Mutations in a minibinder designed against a Ser/Thr phosphatase family protein

The target is a Ser/Thr phosphatase family protein from Pseudomonadota.

Target sequence: MPQTYFTADWHFSHPNIARYCPQFRLQSDKADELNEYLIDCWNRVVTPQDTVYNLGDVCFAKKPAHIEAVLQRLNGQHHLIYGNHDYLIRQNEAHFLNTRKADGHPLLSSASHYLRLKLPEIGNTAILCHYPLYEWDGIHHGLYHLYGHLHDRMAAVKGRALNVGWDMHGRFLTAQDIDGFLRDLPAVQYFDDKQNVIVGNSTEDAAAKVRARLAALNE

Starting minibinder sequence: GLTNAQLDRRMYAQMLRVDDIVDDMYKRALESGDESKTLEDFEALQDSLFAKIEAEFAKLKAQ

Predicted complex (target, then binder):
Amino acid sequence: MPQTYFTADWHFSHPNIARYCPQFRLQSDKADELNEYLIDCWNRVVTPQDTVYNLGDVCFAKKPAHIEAVLQRLNGQHHLIYGNHDYLIRQNEAHFLNTRKADGHPLLSSASHYLRLKLPEIGNTAILCHYPLYEWDGIHHGLYHLYGHLHDRMAAVKGRALNVGWDMHGRFLTAQDIDGFLRDLPAVQYFDDKQNVIVGNSTEDAAAKVRARLAALNE
Amino acid sequence: GLTNAQLDRRMYAQMLRVDDIVDDMYKRALESGDESKTLEDFEALQDSLFAKIEAEFAKLKAQ
């Protein structure tokens, strides 16, 4: 049965990554050894018939050809949501979308900065972005937000948002896994309406209140 | 205080931030066409900052 998986922050070709995030990584400072371990982790789970939504920061190699060499070895349809370290892929996007790998799929099956993804198997929709969002499309209707970036940390935000990264879970997540984490959480209303209302009768008064609000938020 | 393991976790968190910052500097140089610094120059900067962080945490561990 074809499966759809969610992950982030694999950091292929990043020699120091296991020192930063050791829990689910081979303890080596050699990028090739780290990559072989991670490729094995990926391919033991992902078949060519499967789909992966990767929420970014996929490979730290500094040449597009070296990034390609890693992606060539990964099974399945690989959908990338760009992270802050994926700029060489982004700068060469047409190449990564048009070049085929051994299993017949493109190196990347899609690439975007933001994705609204229907998940019919759980009766919901997820908003995919590399960064944790404070508010997202459909938040008041209980839509899920999936993010990465923070590795083994979670954003201090309320509601149905989840870090799906490798360093958080040590495995791929399915839609059912995501639903299990988030379904019983409230569809959060981020109203601190007493403190968020700007009551002013001039642009100067509004500006003063904005500055006070910014100062309070940065205490 | 902190155990050596806890100090290592804090040290590596700082190193991750440095790695992110230096990578962003390289990204910005590429995007702007600024060739005044090479990839090797950015790697040397990162190594220098890591050495400073390691020295700071070595002193904390010696307490």
């Amino acid at each position: 049965m074809p499966q759809t998986y969610f992950t982030a922050d694999w950091h292929f070709s990043h020699p120091n990554i296991a020192r930063y995030c050791p829990q689910f990584r081979l303890q080596s400072d050699k990028a090739d050894e780290l990559n072989e371990y991670l490729i094995d982790c990926w391919n033991r789970v992902v078949t060519p018939q499967d789909t992966v939504y990767n929420l970014g920061d996929v490979c730290f190699a500094k040449k597009p050809a070296h990034i390609e060499a890693v992606l060539q070895r990964l099974n399945g349809q690989h959908h990338l949501i760009y992270g802050n370290h994926d700029y060489l892929i982004r700068q060469n996007e047409a190449h990564f979308l048009n070049t085929r790998k051994a299993d017949g799929h493109p190196l990347l099956s899609s690439a975007s900065h933001y994705l609204r993804l229907k998940l019919p198997e759980i009766g919901n929709t997820a908003i995919l972005c590399h960064y944790p969002l404070y508010e997202w499309d459909g938040i008041h209707h209980g839509l899920y937000h999936l993010y990465g970036h923070l590795h083994d940390r979670m954003a201090a935000v309320k509601g149905r948002a989840l870090n799906v990264g490798w360093d958080m879970h040590g495995r791929f997540l399915t839609a059912q896994d995501i639903d299990g984490f988030l379904r019983d959480l409230p569809a959060v209303q981020y109203f601190d309406d007493k403190q968020n209302v700007i009551v002013g009768n001039s642009t100067e008064d509004a500006a003063a209140k904005v500055r006070a609000r910014l100062a309070a938020l940065n205490e | 205080g902190l155990t050596n393991a806890q100090l290592d976790r804090r040290m590596y968190a700082q190193m991750l931030r440095v790695d992110d910052i230096v990578d962003d500097m390289y990204k910005r140089a590429l995007e702007s066409g600024d060739e005044s610094k090479t990839l090797e120059d950015f790697e040397a900067l990162q190594d220098s900052l890591f050495a400073k962080i390691e020295a700071e945490f070595a002193k904390l561990k010696a307490q």

All structures and effects described here come from computational prediction, not from measurement.

The first step, D19E in the binder's first helix, is predicted to be beneficial. The original Asp19 hydrogen-bonds to the target's His14 and Tyr20 and rests against Tyr20. Glu19 keeps these contacts and also packs against His14, suggesting that the extra methylene improves the fit without giving up the carboxylate. This design becomes the current lead.

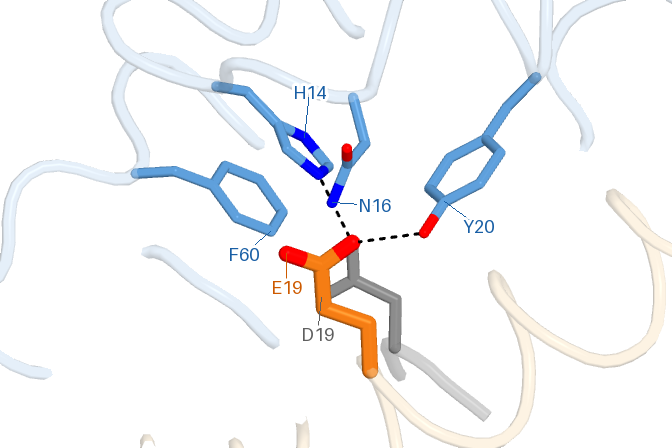
D19E is shown with the old side chain in gray, the new one in orange, and target residues His14, Asn16, Tyr20 and Phe60 in blue. Here and below, any dashes link polar atoms that lie close in one sampled model; the description keeps to bonds found in a majority of the models.

L30V, farther along the same helix, leaves predicted affinity about the same. Leu30 lies against the target's Tyr87, whereas the shorter valine only grazes target Leu88 and Gln91. Packing gained elsewhere, between binder Glu19 and target Phe60 and between binder Tyr26 and target Lys62, may offset the loss. Leu30 is retained.

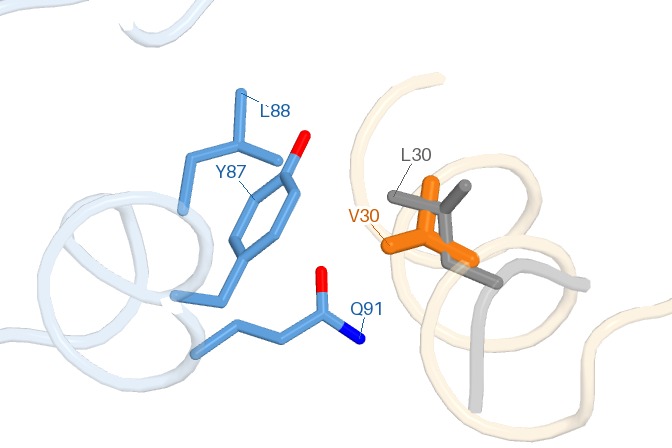
L30V is shown with target residues Tyr87, Leu88 and Gln91.

E19T/L39Y, which alters both the first and second helices, comes out far behind in the prediction. It replaces the glutamate bonded to target His14 and Tyr20 and the leucine that meets target Lys62, and the binder can no longer be placed reliably. Threonine may be too short to stand in for glutamate, but either mutation could be responsible. Neither is kept.

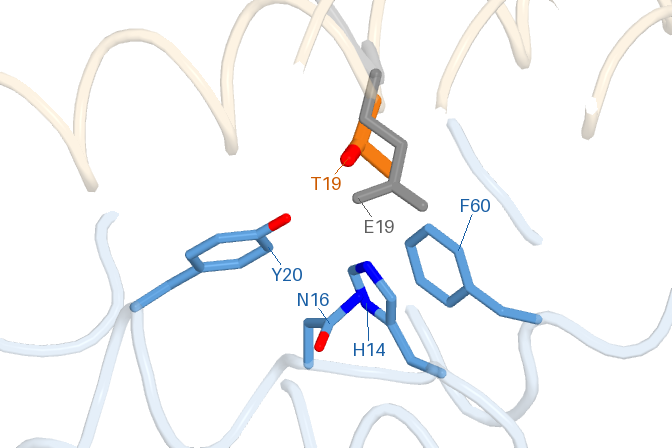
E19T is shown among target residues His14, Asn16, Tyr20 and Phe60.

With M15E/V18A, both in the first helix, predicted affinity rises. Met15 packs against target Tyr20, while Glu15 only brushes target Asn16 and Arg19. Position 18 has no consistent target contact before or after. Binder Ala13, Leu16 and Glu19 gain packing against target Tyr20, Ile17 and Phe60, respectively, although Glu19 loses its hydrogen bond to Tyr20 and binder Asp23 its packing against target His85. The helix appears to settle differently, and the gain cannot be assigned to either mutation alone. Both enter the current lead.

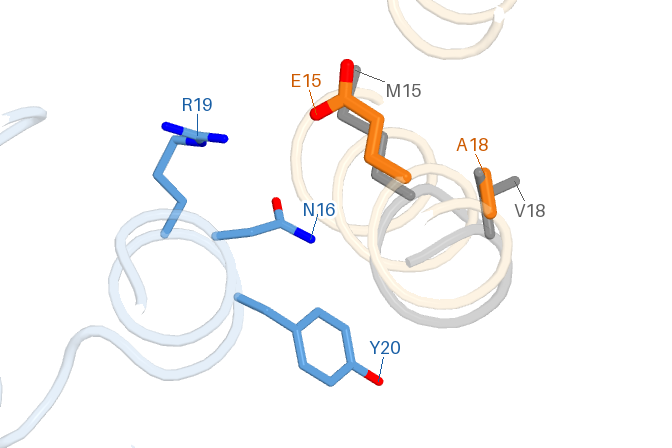
M15E/V18A is shown with target residues Asn16, Arg19 and Tyr20.

The E19L/L39Y variant is predicted to bind far worse and is discarded. In the current lead, Glu19 hydrogen-bonds to target His14 and Asn16 and packs against Phe60, while binder Leu39 lies along target Lys62 and Lys63. The variant yields no dependable model of the complex. Leucine cannot supply the glutamate's hydrogen bonds, a plausible cause, but L39Y is again present and could account for both losses.

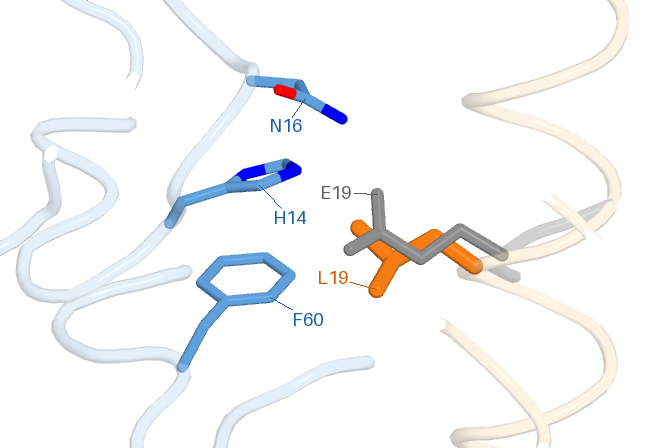
E19L is shown beside target residues His14, Asn16 and Phe60.

Y12F, in the first helix, is predicted to be deleterious. Tyr12 packs against the target's Arg19 and Tyr20, and phenylalanine keeps only the Arg19 contact. Binder Glu15 gains a salt bridge to Arg19, but binder Ala13 and Leu16 separate from target Tyr20 and Ile17. The hydroxyl may help seat the ring against Tyr20, and the tyrosine stays.

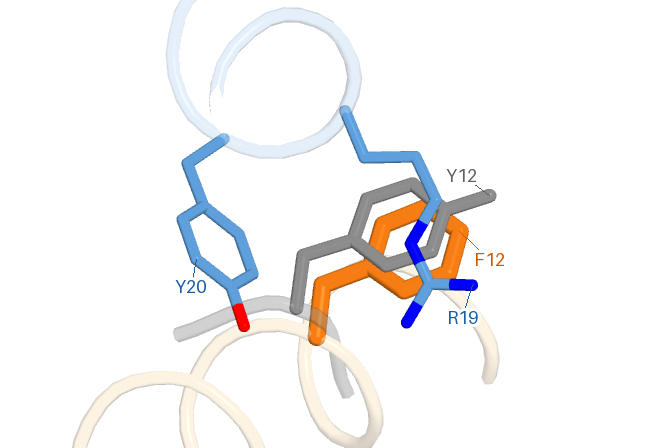
Y12F is shown with target residues Arg19 and Tyr20.

Predicted affinity falls with L39M in the second helix. Leucine contacts target Lys62 and Lys63, whereas methionine contacts only Lys62. The branched, less flexible leucine may sit better against the aliphatic parts of these lysines, and it remains in the current lead.

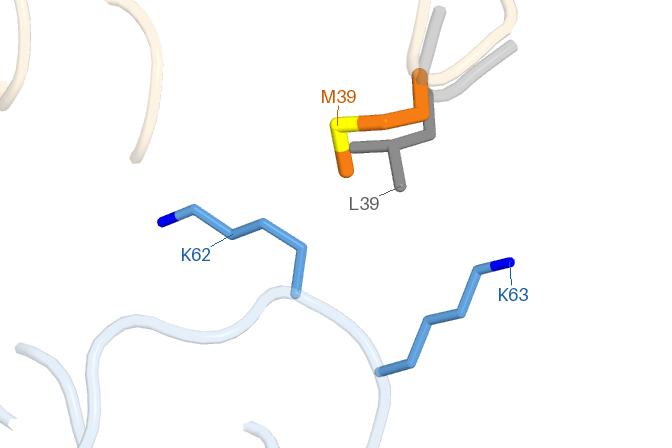
L39M is shown next to target residues Lys62 and Lys63.

The next step, D20N in the first helix, is predicted to be neutral. Asp20 hydrogen-bonds to the target's His85, while asparagine makes only glancing contact with His85 and Phe60. That hydrogen bond therefore seems to contribute little on balance. The mutation is not carried forward.

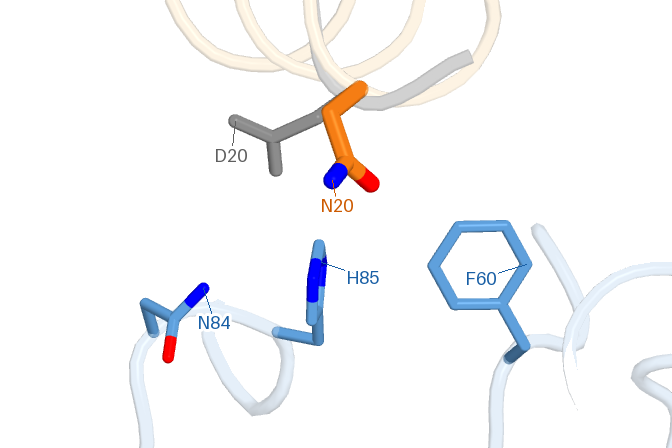
D20N is shown with target residues Phe60, Asn84 and His85.

E15D/F50L comes out about level with the current lead in the prediction. Where Glu15 made only light contact, Asp15 forms a salt bridge with target Arg19 and packs against Tyr20. Position 50, in the second helix, stays at the margin of the interface with either side chain. Binder Leu16 shifts from target Ile17 to His151, binder Glu19 trades target Phe60 for packing and a hydrogen bond with Tyr20, and binder Ala13 loses Tyr20. These exchanges may cancel, and neither mutation is adopted.

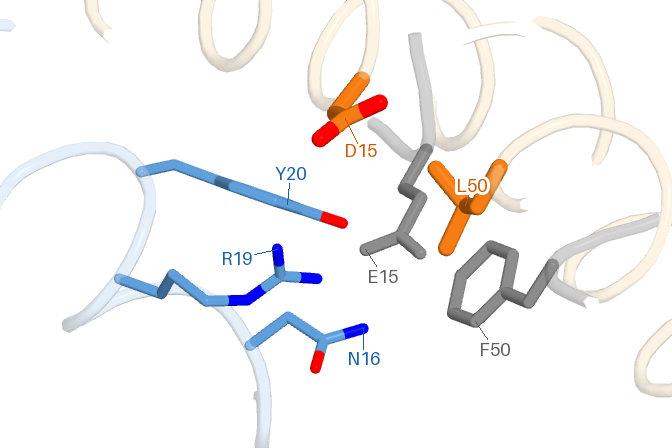
E15D/F50L is shown with target residues Asn16, Arg19 and Tyr20.

E19K/F50N is predicted to be strongly deleterious, and the resulting binding mode is too uncertain to interpret. Lysine puts a positive charge where a carboxylate accepted hydrogen bonds from target His14 and Asn16. Binder Phe50 hardly meets the target, but a small polar replacement might disturb packing between the binder's helices. The two effects cannot be separated, and the current lead is unchanged.

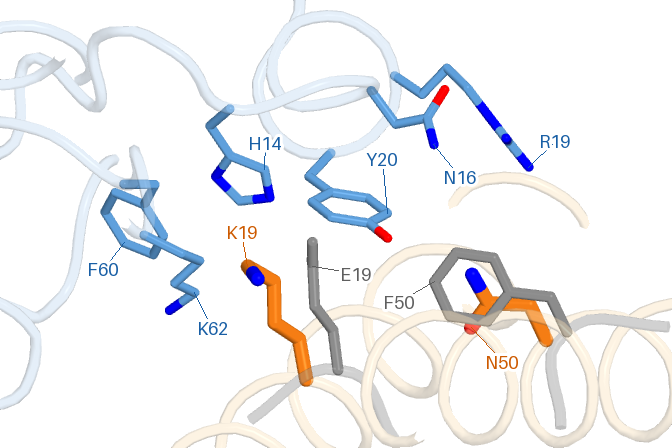
E19K/F50N is shown with target residues His14, Asn16, Arg19, Tyr20, Phe60 and Lys62.

With K27M in the first helix, predicted affinity falls sharply. Lys27 packs against target Tyr87 and lies near the like-charged target Arg90. Methionine could in principle keep the packing and relieve the repulsion, yet the variant has no reliable position on the target. The contacts do not explain this result, and Lys27 is kept.

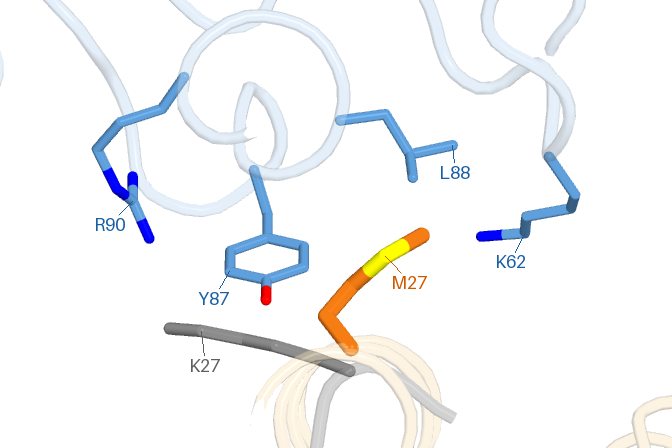
K27M is shown among target residues Lys62, Tyr87, Leu88 and Arg90.

L16E, in the first helix, is predicted to bind about as well as the current lead. Leu16 touches target Asn16, Ile17 and Tyr20, and glutamate retains only Tyr20. Binder Glu15 gains a salt bridge to target Arg19 and packing against Tyr20, and binder Glu19 regains its hydrogen bond to Tyr20. Against this, binder Tyr12 and Ala13 lose Tyr20, and binder Tyr26 loses a hydrogen bond to the backbone of target Lys62. Gains and losses apparently balance, and the mutation is not kept.

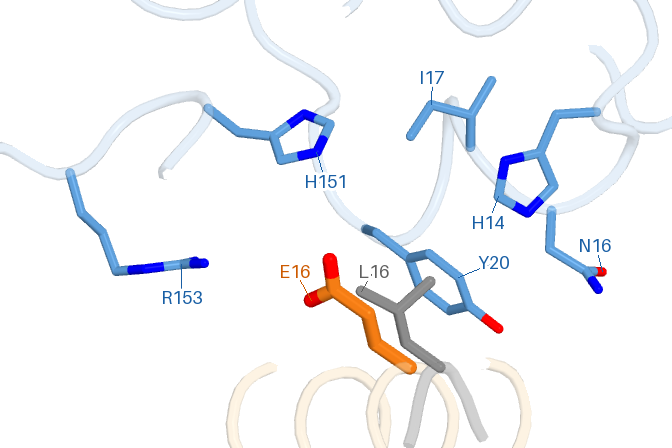
L16E is shown with target residues His14, Asn16, Ile17, Tyr20, His151 and Arg153.

D20P/E31L, both in the first helix, falls far behind in the prediction. The pair removes the side chains that hydrogen-bond to target His85 and form a salt bridge with target Arg90, and no trustworthy complex emerges. Since asparagine is tolerated at position 20, helix distortion by proline or loss of the salt bridge is a likelier cause than the missing hydrogen bond. Both mutations are dropped.

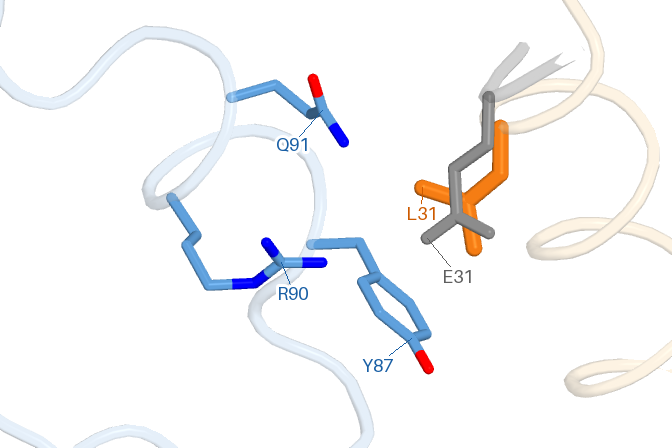
E31L is shown beside target residues Tyr87, Arg90 and Gln91.

The Y12W variant is predicted to bind worse. Tryptophan packs against target Arg19 and Tyr20 as tyrosine does, but binder Ala13 and Leu16 lose their contacts with target Tyr20 and Ile17. Those contacts also disappear in neutral steps, so they are an incomplete explanation. Taken with Y12F, the result suggests a preference for tyrosine's particular shape and polarity, and Tyr12 remains.

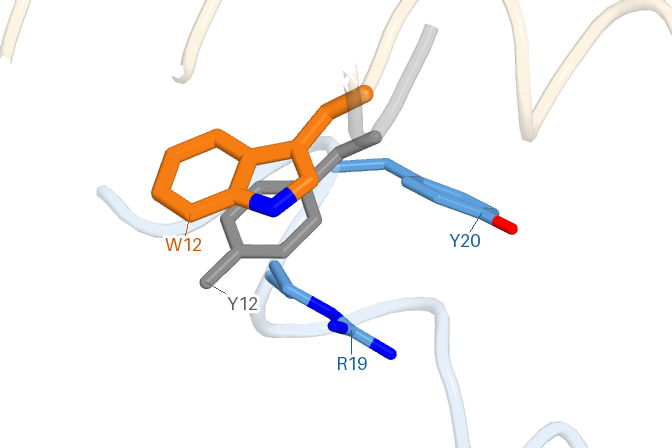
Y12W is shown with target residues Arg19 and Tyr20.

L16W comes out ahead in the prediction. Tryptophan keeps leucine's contact with target Tyr20 and exchanges Asn16 and Ile17 for the target's loop residues Cys21 and His151. Binder Glu15 gains a salt bridge to target Arg19, binder Glu19 a hydrogen bond to Tyr20, and binder Asp23 packing against target His85. Binder Ala13 loses Tyr20, and binder Tyr26 loses its bond to the backbone of target Lys62. Several of these shifts also accompany the neutral L16E, so the broad indole ring's own packing is the more likely source of the gain. Trp16 joins the current lead.

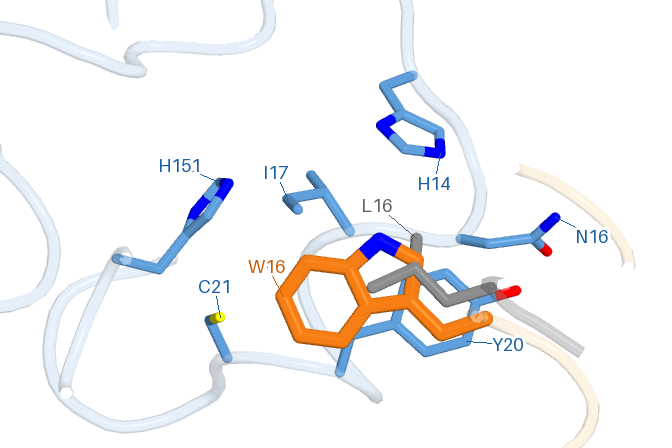
L16W is shown among target residues His14, Asn16, Ile17, Tyr20, Cys21 and His151.

E19D, which restores the starting residue, is predicted to be deleterious. Aspartate still hydrogen-bonds to target His14, Asn16 and Tyr20 and touches Phe60, but it packs against Tyr20 instead of His14. As in the first step, the longer side chain is favored, possibly because it can lie against His14 while bonding to it. Glu19 is retained.

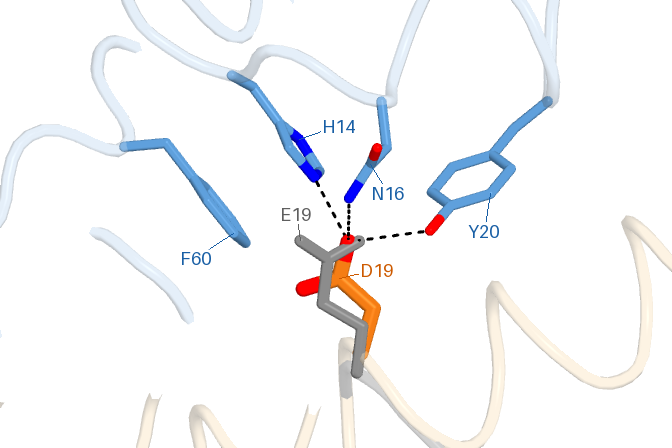
E19D is shown with target residues His14, Asn16, Tyr20 and Phe60.

The best design overall carries M15E/L16W/V18A/D19E. It is predicted to bind far better than the starting design, and its interface is modelled with confidence.

Final sequence: GLTNAQLDRRMYAQEWRAEDIVDDMYKRALESGDESKTLEDFEALQDSLFAKIEAEFAKLKAQ

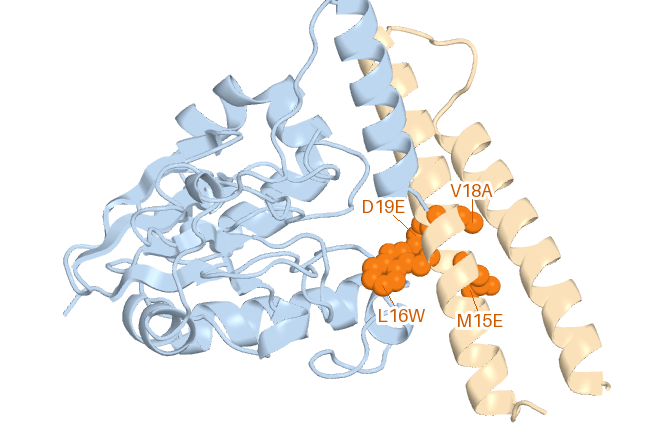
The final complex is shown with the target in pale blue, the binder in pale orange, and side chains that differ from the start as orange spheres.

The predictions favor a binder whose first helix spans two neighboring patches of this target. At the patch around target His14, Arg19 and Tyr20, they favor glutamate at binder position 19 for hydrogen bonding and packing, tryptophan at 16 to reach target Cys21 and His151, and tyrosine over phenylalanine or tryptophan at 12. An acidic residue at 15 can pair with target Arg19, although its benefit is not separated from that of alanine at 18.

At the other patch, binder Asp23 forms a salt bridge with target Lys62 and hydrogen-bonds to His85 and Tyr87. Binder Tyr26, Lys27 and Leu30 gather around Tyr87, and binder Glu31 pairs with target Arg90. Single mutations support keeping lysine at 27 and, on the second helix, leucine at 39, whereas the case for Asp23, Tyr26 and Glu31 rests mainly on modelled contacts. Positions 20 and 30 tolerate conservative changes.

The predictions disfavor shortening binder Glu19 and placing methionine at 39 or, especially, 27. They also argue for caution with non-acidic residues at 19, proline at 20, leucine at 31, tyrosine at 39 and asparagine at 50, though each of these appears only alongside another mutation.